# Substitutions in a minibinder against a polyketide cyclase family protein

The target is a polyketide cyclase / dehydrase and lipid transport protein from Pseudomonadota.

Target sequence: MFKWTHSEEINTEASAEQVWAMWEDAATWPCWDHELEWVELLGAFKTGTLGQMKPKKGPKVIFTLDKVIKDVCFSNYAKLPFTRMTFDHEYISSKKSGSSNNKIRHTVTMFGILSPLFGMIIGSKIRLHLRDAMIEMNRRALTENKTIP

Starting binder sequence: DIYDRELKESQLGGVVRIAMYDLAKAVGSGKFSVETSPEDPNRIVVTNHVKGVKVQVPKLALIRLVEALLRQAEAEGNKEFAEAYRKLLEKLRQ

Predicted complex (target, then binder):
Amino acid sequence: MFKWTHSEEINTEASAEQVWAMWEDAATWPCWDHELEWVELLGAFKTGTLGQMKPKKGPKVIFTLDKVIKDVCFSNYAKLPFTRMTFDHEYISSKKSGSSNNKIRHTVTMFGILSPLFGMIIGSKIRLHLRDAMIEMNRRALTENKTIP
Amino acid sequence: DIYDRELKESQLGGVVRIAMYDLAKAVGSGKFSVETSPEDPNRIVVTNHVKGVKVQVPKLALIRLVEALLRQAEAEGNKEFAEAYRKLLEKLRQ
């Protein structure tokens, strides 16, 4: 069974709702993920909704939203040849000893018989840019005037 | 065949198309190599000589992917991509 995975985690002072506001507004993902030219959802931000994203380099990619839980997590996936590529997004609240110890985690997983190759030729680009995009998303979550419940 | 069905239901554009083109060019320049595994004739060893890493994948799956990308490039009139995939396919079929 072939699997490639890479995960990044950052500490955040943003609330779950502030981070959710960044995630759910897919058309604005290029503002903090500079590898993207544009993104379009073909429906509401919920499980099963299709979307299209255009990376600055290469043709557009069709993806599907999955595991959408407001203020907690969501994933999106694309079917590559012999490989499923999934992006998971999580907000992790901490109750232990530090009230301000919340984290954002983004994880990319490729699963399938060509995943070792795609990890080698695609994965290095993902490792290079994933954390920087998260840091910028977090900065925007803290500085934009979104309603905080 | 199940490989053809899998490829038909997957995305041959976007990041895969570009990444496989880059692989084909890197193999042509010697930065990467593709070779049948000495331990398993049904596997290809892909070696990145710049970073010193290797992976193995099923030979037939990789050949069928490159064949599909070649047909796509030819149908679109993309001669640069087609030539790169053709050369890669020759090396995979050794």

All structures and outcomes described here are computed predictions, and none comes from an experiment.

## Trial 1: G14V

What happens when Gly14, in a loop of the starting binder, becomes valine? Predicted binding is reduced. Glycine only grazes the target's Pro59 and Val61, whereas valine presses against Lys57, Gly58 and Pro59, and binder Val16 loses contact with target Leu80. The loop may need glycine's small size or backbone freedom. The starting design remains the reference, the best design so far, on which the next trial is built.

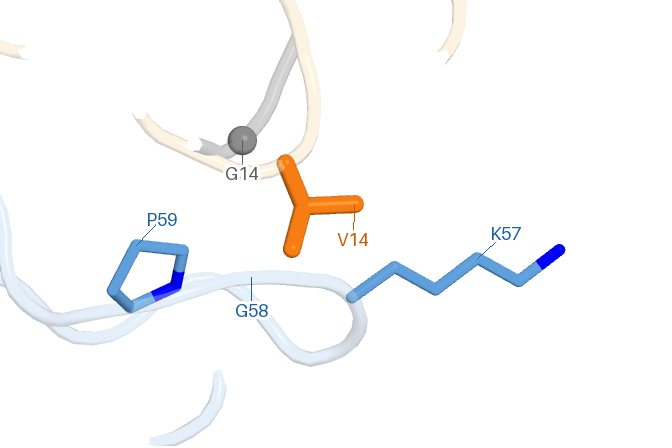
G14V with target Lys57, Gly58 and Pro59, the old binder laid onto the new pose (old side chain gray, new one orange, target residues blue). Only one of the repeated predictions is pictured each time, with dashes for its possible hydrogen bonds; the text goes by what most predictions agree on, which may be fewer bonds.

## Trial 2: E9Q

Does it matter if Glu9, in the binder's first helix, becomes neutral glutamine? Predicted binding is unchanged. A salt bridge with target Lys79 gives way to a faint contact, which suggests that this charge pair contributes little. Glu9 stays.

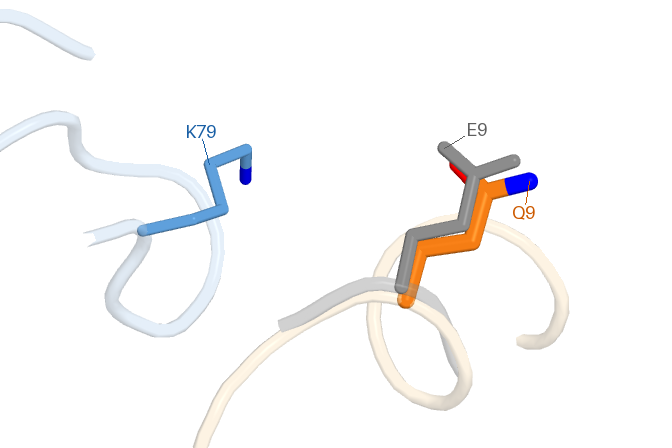
E9Q beside target Lys79.

## Trial 3: V15P

How does the binder fare with proline replacing Val15, at the start of its second helix? The modelled interface improves. Both side chains rest against target Ile122, and binder Glu9 loses its salt bridge with target Lys79, so the contacts do not explain the gain. Proline often suits the first turn of a helix and may steady the backbone here. V15P enters the reference.

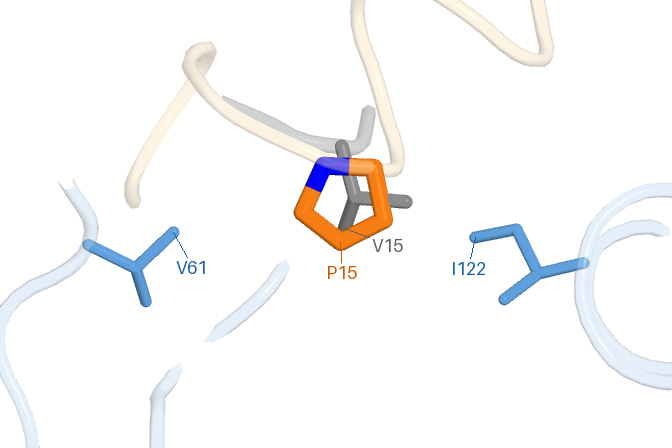
V15P with target Val61 and Ile122.

## Trial 4: L23I

What follows when Leu23, further along that helix, becomes isoleucine? The modelled interface deteriorates. Leucine meets target Ile121, and isoleucine reaches Leu117 as well. Binder Met20 and Phe32 gain contacts with target Leu117 and Ile121, respectively, while binder Asn48 parts from target Met120.

Added contacts evidently do not guarantee a gain. Isoleucine branches next to the backbone and may sit less comfortably in a helix. The reference keeps Leu23.

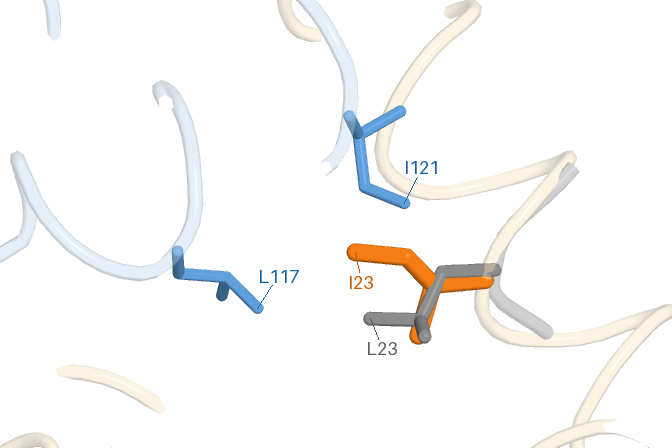
L23I with target Leu117 and Ile121.

## Trial 5: P15F/V46A

What if binder Pro15 becomes phenylalanine while Val46, in the second strand, becomes alanine? Predicted binding stays about the same. Position 15 trades target Ile122 for Met53, Pro55, Val61 and Met85. At position 46, valine's contact with target Leu117 dwindles to a light brush against Leu117 and Met120. A gain may offset a loss, or both substitutions may be neutral. Neither is kept.

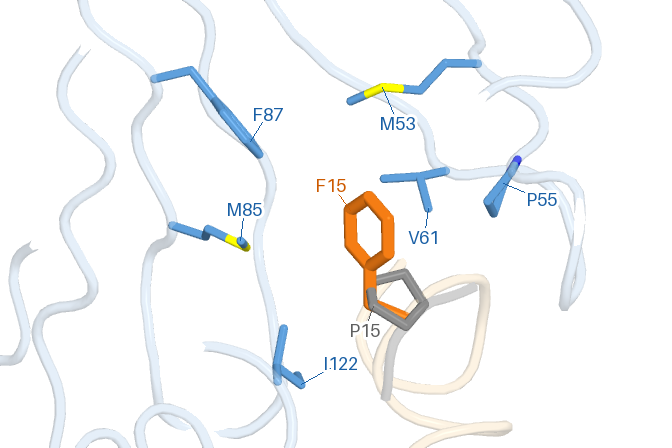
P15F among target Met53, Pro55, Val61, Met85, Phe87 and Ile122.

## Trial 6: Q11N/R17P

What comes of shortening the binder's loop residue Gln11 to asparagine and replacing Arg17, early in the second helix, with proline? Predicted binding is improved. Asn11 preserves glutamine's hydrogen bonds to the target backbone at Ile62 and Lys79, adds a side-chain bond to the Lys79 backbone, and leans on Val61 instead of Ile62. Pro17 touches target Pro59, as arginine does. Binder Ser10 and Ile18 lose their respective contacts with target Leu80 and Gly58.

The new hydrogen bond or a stiffer backbone could be responsible, but the trial cannot separate them. Both substitutions join the reference.

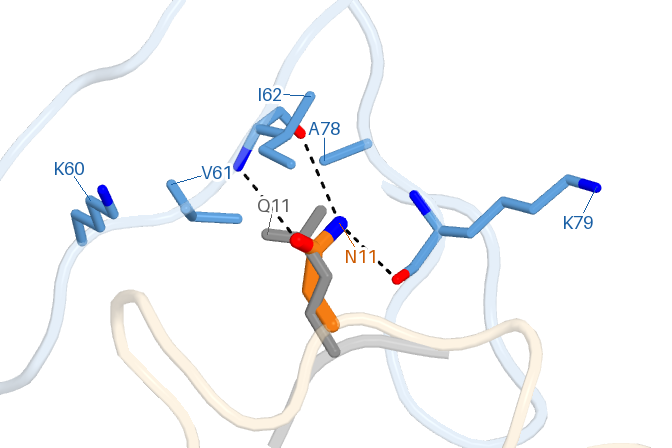
Q11N with target Lys60, Val61, Ile62, Ala78 and Lys79.

## Trial 7: Y21F/R64K

Do phenylalanine for Tyr21 and lysine for Arg64, in the binder's second and third helices, make a difference? The modelled interface holds level. Neither position has a lasting contact with the target before or after, which probably explains the result, although binder Leu65 picks up target Leu114. The reference stands.

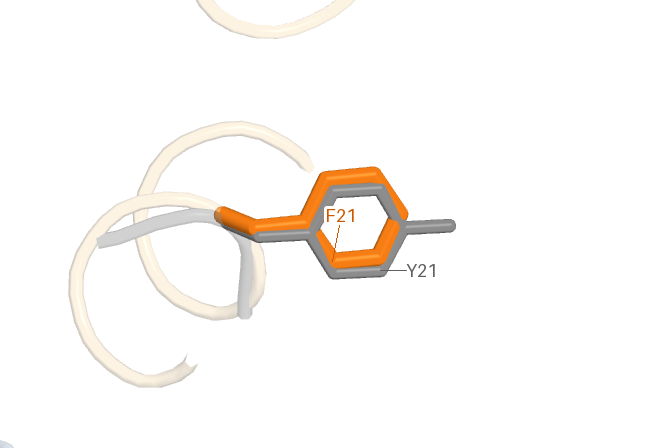
Y21F, with no target residue near enough to draw.

## Trial 8: G13N/A19L

How does the binder respond to asparagine at loop residue Gly13, together with leucine at Ala19 in the second helix? Predicted binding is reduced. Glycine skims target Pro59, Lys60 and Val61, while asparagine finds no stable partner. Alanine sits against target Ile121 and Ile122, but leucine retains only Ile122.

Binder Pro15, Ile18 and Met20 gain contacts, yet binder Leu7 loses target Pro81, and binder Asn11 loses target Val61 and its hydrogen bond to Ile62. Extra bulk may shift the fit, though either substitution could be the cause. Both are dropped.

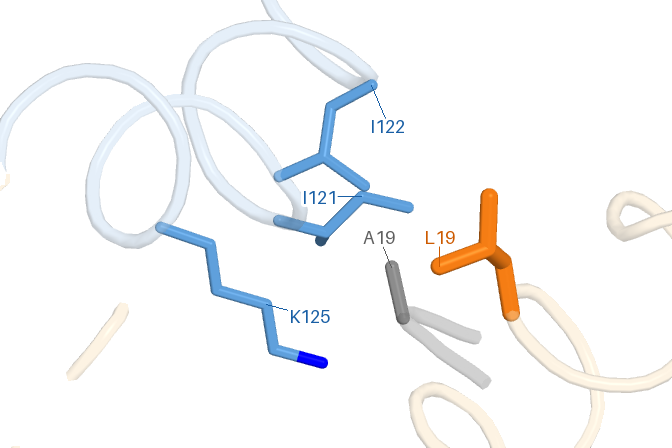
A19L with target Ile121, Ile122 and Lys125.

## Trial 9: L7H/L23I

What results from pairing histidine at Leu7, in the binder's first helix, with isoleucine at Leu23? The modelled interface deteriorates. Leu7 lies against target Pro81 and Phe82, whereas the more polar histidine holds no steady contact. Position 23 keeps target Ile121 but loses Leu117. Binder Met20 and Ala61 gain contacts, while binder Ala19, Asp22 and Asn48 separate from target Ile122, Lys125 and Met120, respectively.

Losing the nonpolar contact at position 7 plausibly hurts, but L23I is unfavorable alone, so histidine's share is uncertain. Both leucines stay.

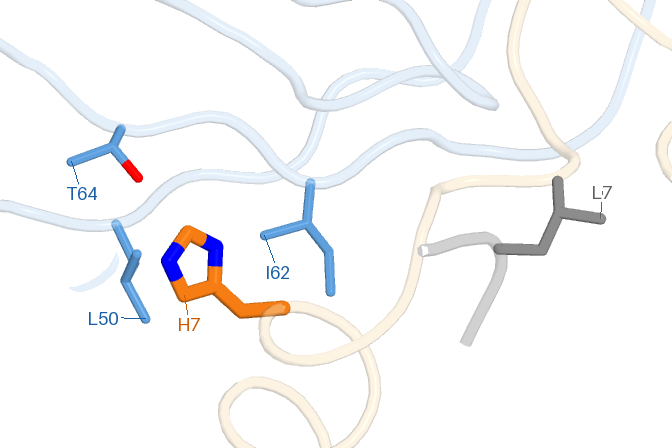
L7H with target Leu50, Ile62 and Thr64, the old binder laid onto the new pose.

## Trial 10: N11Y

What does tyrosine do in place of the binder's loop residue Asn11? It leaves predicted binding unchanged. The hydrogen bonds to target Ile62 and Lys79 and the contact with Val61 disappear, and the ring settles against Ile62. Binder Ser10 also loses target Pro81. Either the ring compensates or those bonds are worth little. The reference retains Asn11.

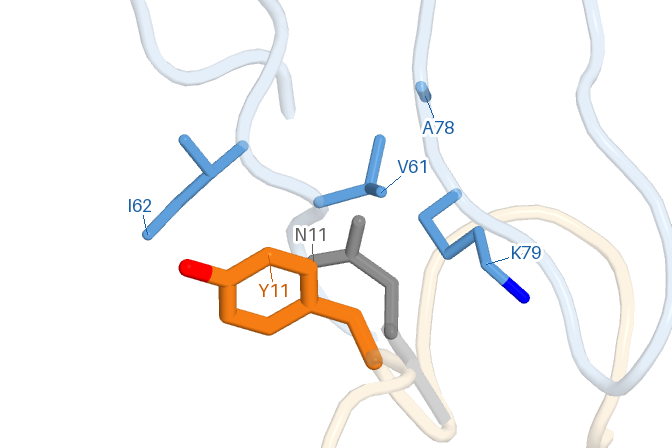
N11Y with target Val61, Ile62, Ala78 and Lys79.

## Trial 11: V55A

What is the effect of trimming Val55, in the binder's third strand, to alanine? The modelled interface is neither better nor worse. Valine spans target Pro116 and Met120, and alanine reaches only Pro116. Binder Val57 gains target Leu117, perhaps making up the difference. Val55 stays.

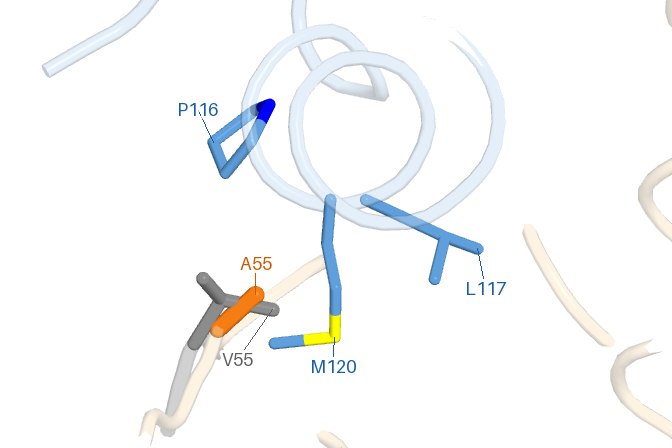
V55A with target Pro116, Leu117 and Met120.

## Trial 12: R93K

Does exchanging Arg93 for lysine in the binder's fourth helix change anything? Predicted binding is essentially unchanged. The positive charge is conserved and neither side chain engages the target, which is consistent with a neutral result. The substitution is not carried forward.

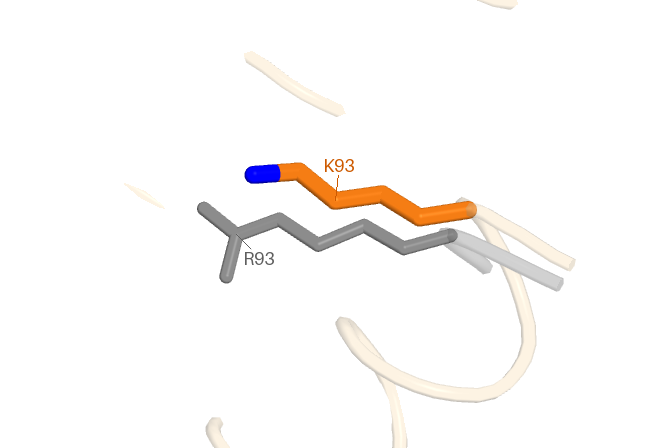
R93K, with no target residue close enough to show.

## Trial 13: L12I

What happens when Leu12, in the binder's loop, becomes isoleucine? The modelled interface improves. Leucine only brushes target Pro59 and Pro81, while isoleucine nestles against Pro81. Elsewhere, binder Tyr3 reaches target Ile113, binder Glu6 hydrogen-bonds to the backbone of target Phe82, and binder Met20 meets target Ile121. In exchange, binder Ser10 loses target Pro81, and binder Asn11 loses target Val61 and its bond to Ile62.

Branching near the backbone may fit the proline ring better and help seat the neighboring helices. L12I becomes part of the reference.

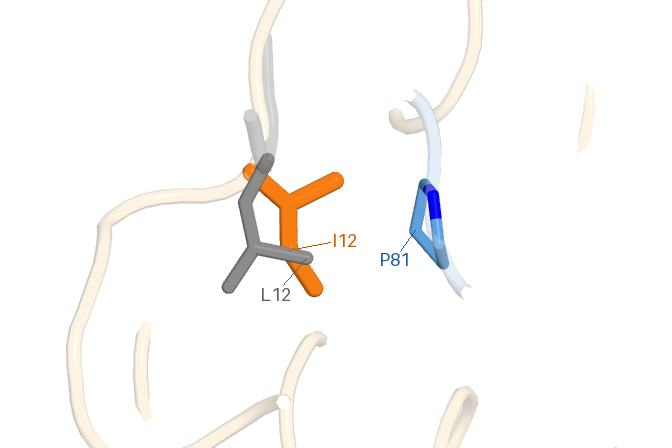
L12I beside target Pro81.

## Trial 14: V55Y

How does a large aromatic residue, tyrosine, fare at binder position 55? Predicted binding is reduced. Like valine, it touches target Pro116 and Met120. Binder Val46 gains Met120, but binder Asn48 loses it, and binder Leu62 loses target Leu117. Since alanine is tolerated here, crowding of the neighbors is a likely explanation. The reference keeps valine.

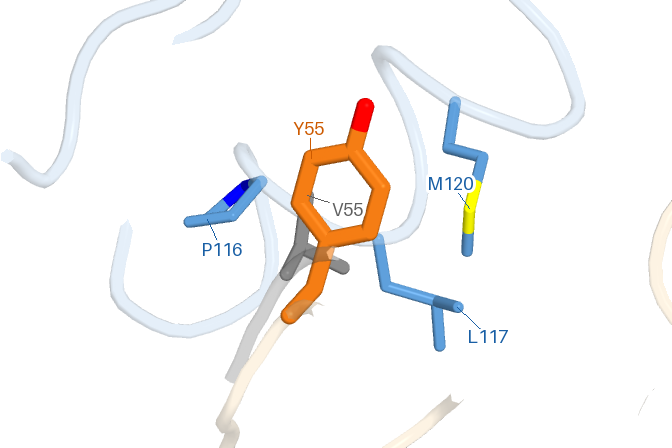
V55Y with target Pro116, Leu117 and Met120.

## Trial 15: V55T

What about threonine, similar in shape to valine but polar, at the same position? Predicted binding is unchanged. Contacts with target Pro116 and Met120 persist, although binder Asp22 loses its salt bridge with target Lys125 and binder Asn48 loses Met120. Size seems to matter more than polarity here. Threonine is not adopted.

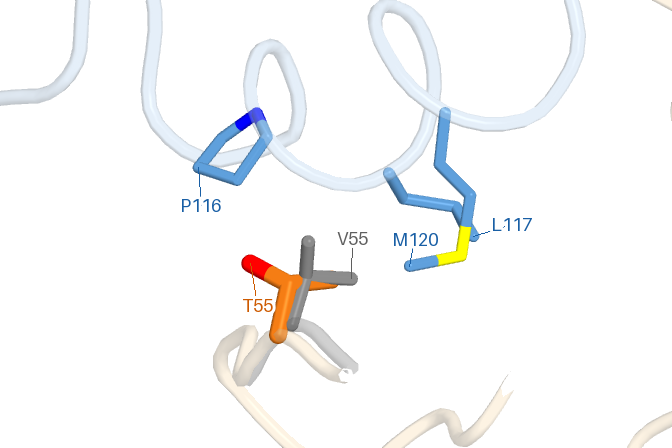
V55T with target Pro116, Leu117 and Met120.

## The design with Q11N/L12I/V15P/R17P

The best design overall carries Q11N/L12I/V15P/R17P. Its predicted binding is greatly improved over the start, and its interface is modelled with confidence.

Final binder sequence: DIYDRELKESNIGGPVPIAMYDLAKAVGSGKFSVETSPEDPNRIVVTNHVKGVKVQVPKLALIRLVEALLRQAEAEGNKEFAEAYRKLLEKLRQ

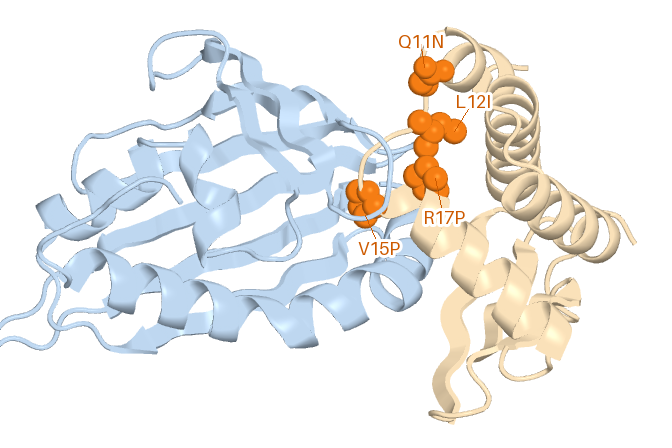
The whole final complex, with the target pale blue, the binder pale orange and side chains that differ from the start as orange spheres.

## What this target wants from a binder

The predictions favor a largely nonpolar binder surface. Binder Tyr3, Leu7, Ile12, Val16, Ala61 and Leu65 cover the target's Leu80, Pro81 and Phe82. The target's helical stretch from Leu114 to Ile122 meets binder Pro15, Val16, Ala19, Met20 and Leu23, along with Phe32, Val46, Val55, Val57, Leu62 and Leu65. Acidic binder residues Glu6 and Asp22 pair with target Lys79 and Lys125. Many of these positions are never varied, so their importance is inferred from contacts alone.

Around the binder's first loop, the predictions favor isoleucine over leucine at 12, glycine at 14, whose backbone hydrogen-bonds to target Pro59, and proline over valine at 15. Asn11 and Pro17 are favored as a pair, although position 11 also accepts tyrosine. Position 23 prefers leucine, and position 55 suits a small side chain such as valine, alanine or threonine. Conservative substitutions at 9, 21, 64 and 93 make little predicted difference.

The predictions argue against valine at 14, isoleucine at 23 and tyrosine at 55. They also suggest caution with histidine at 7 and added bulk at 13 or 19, though these appear only in combinations.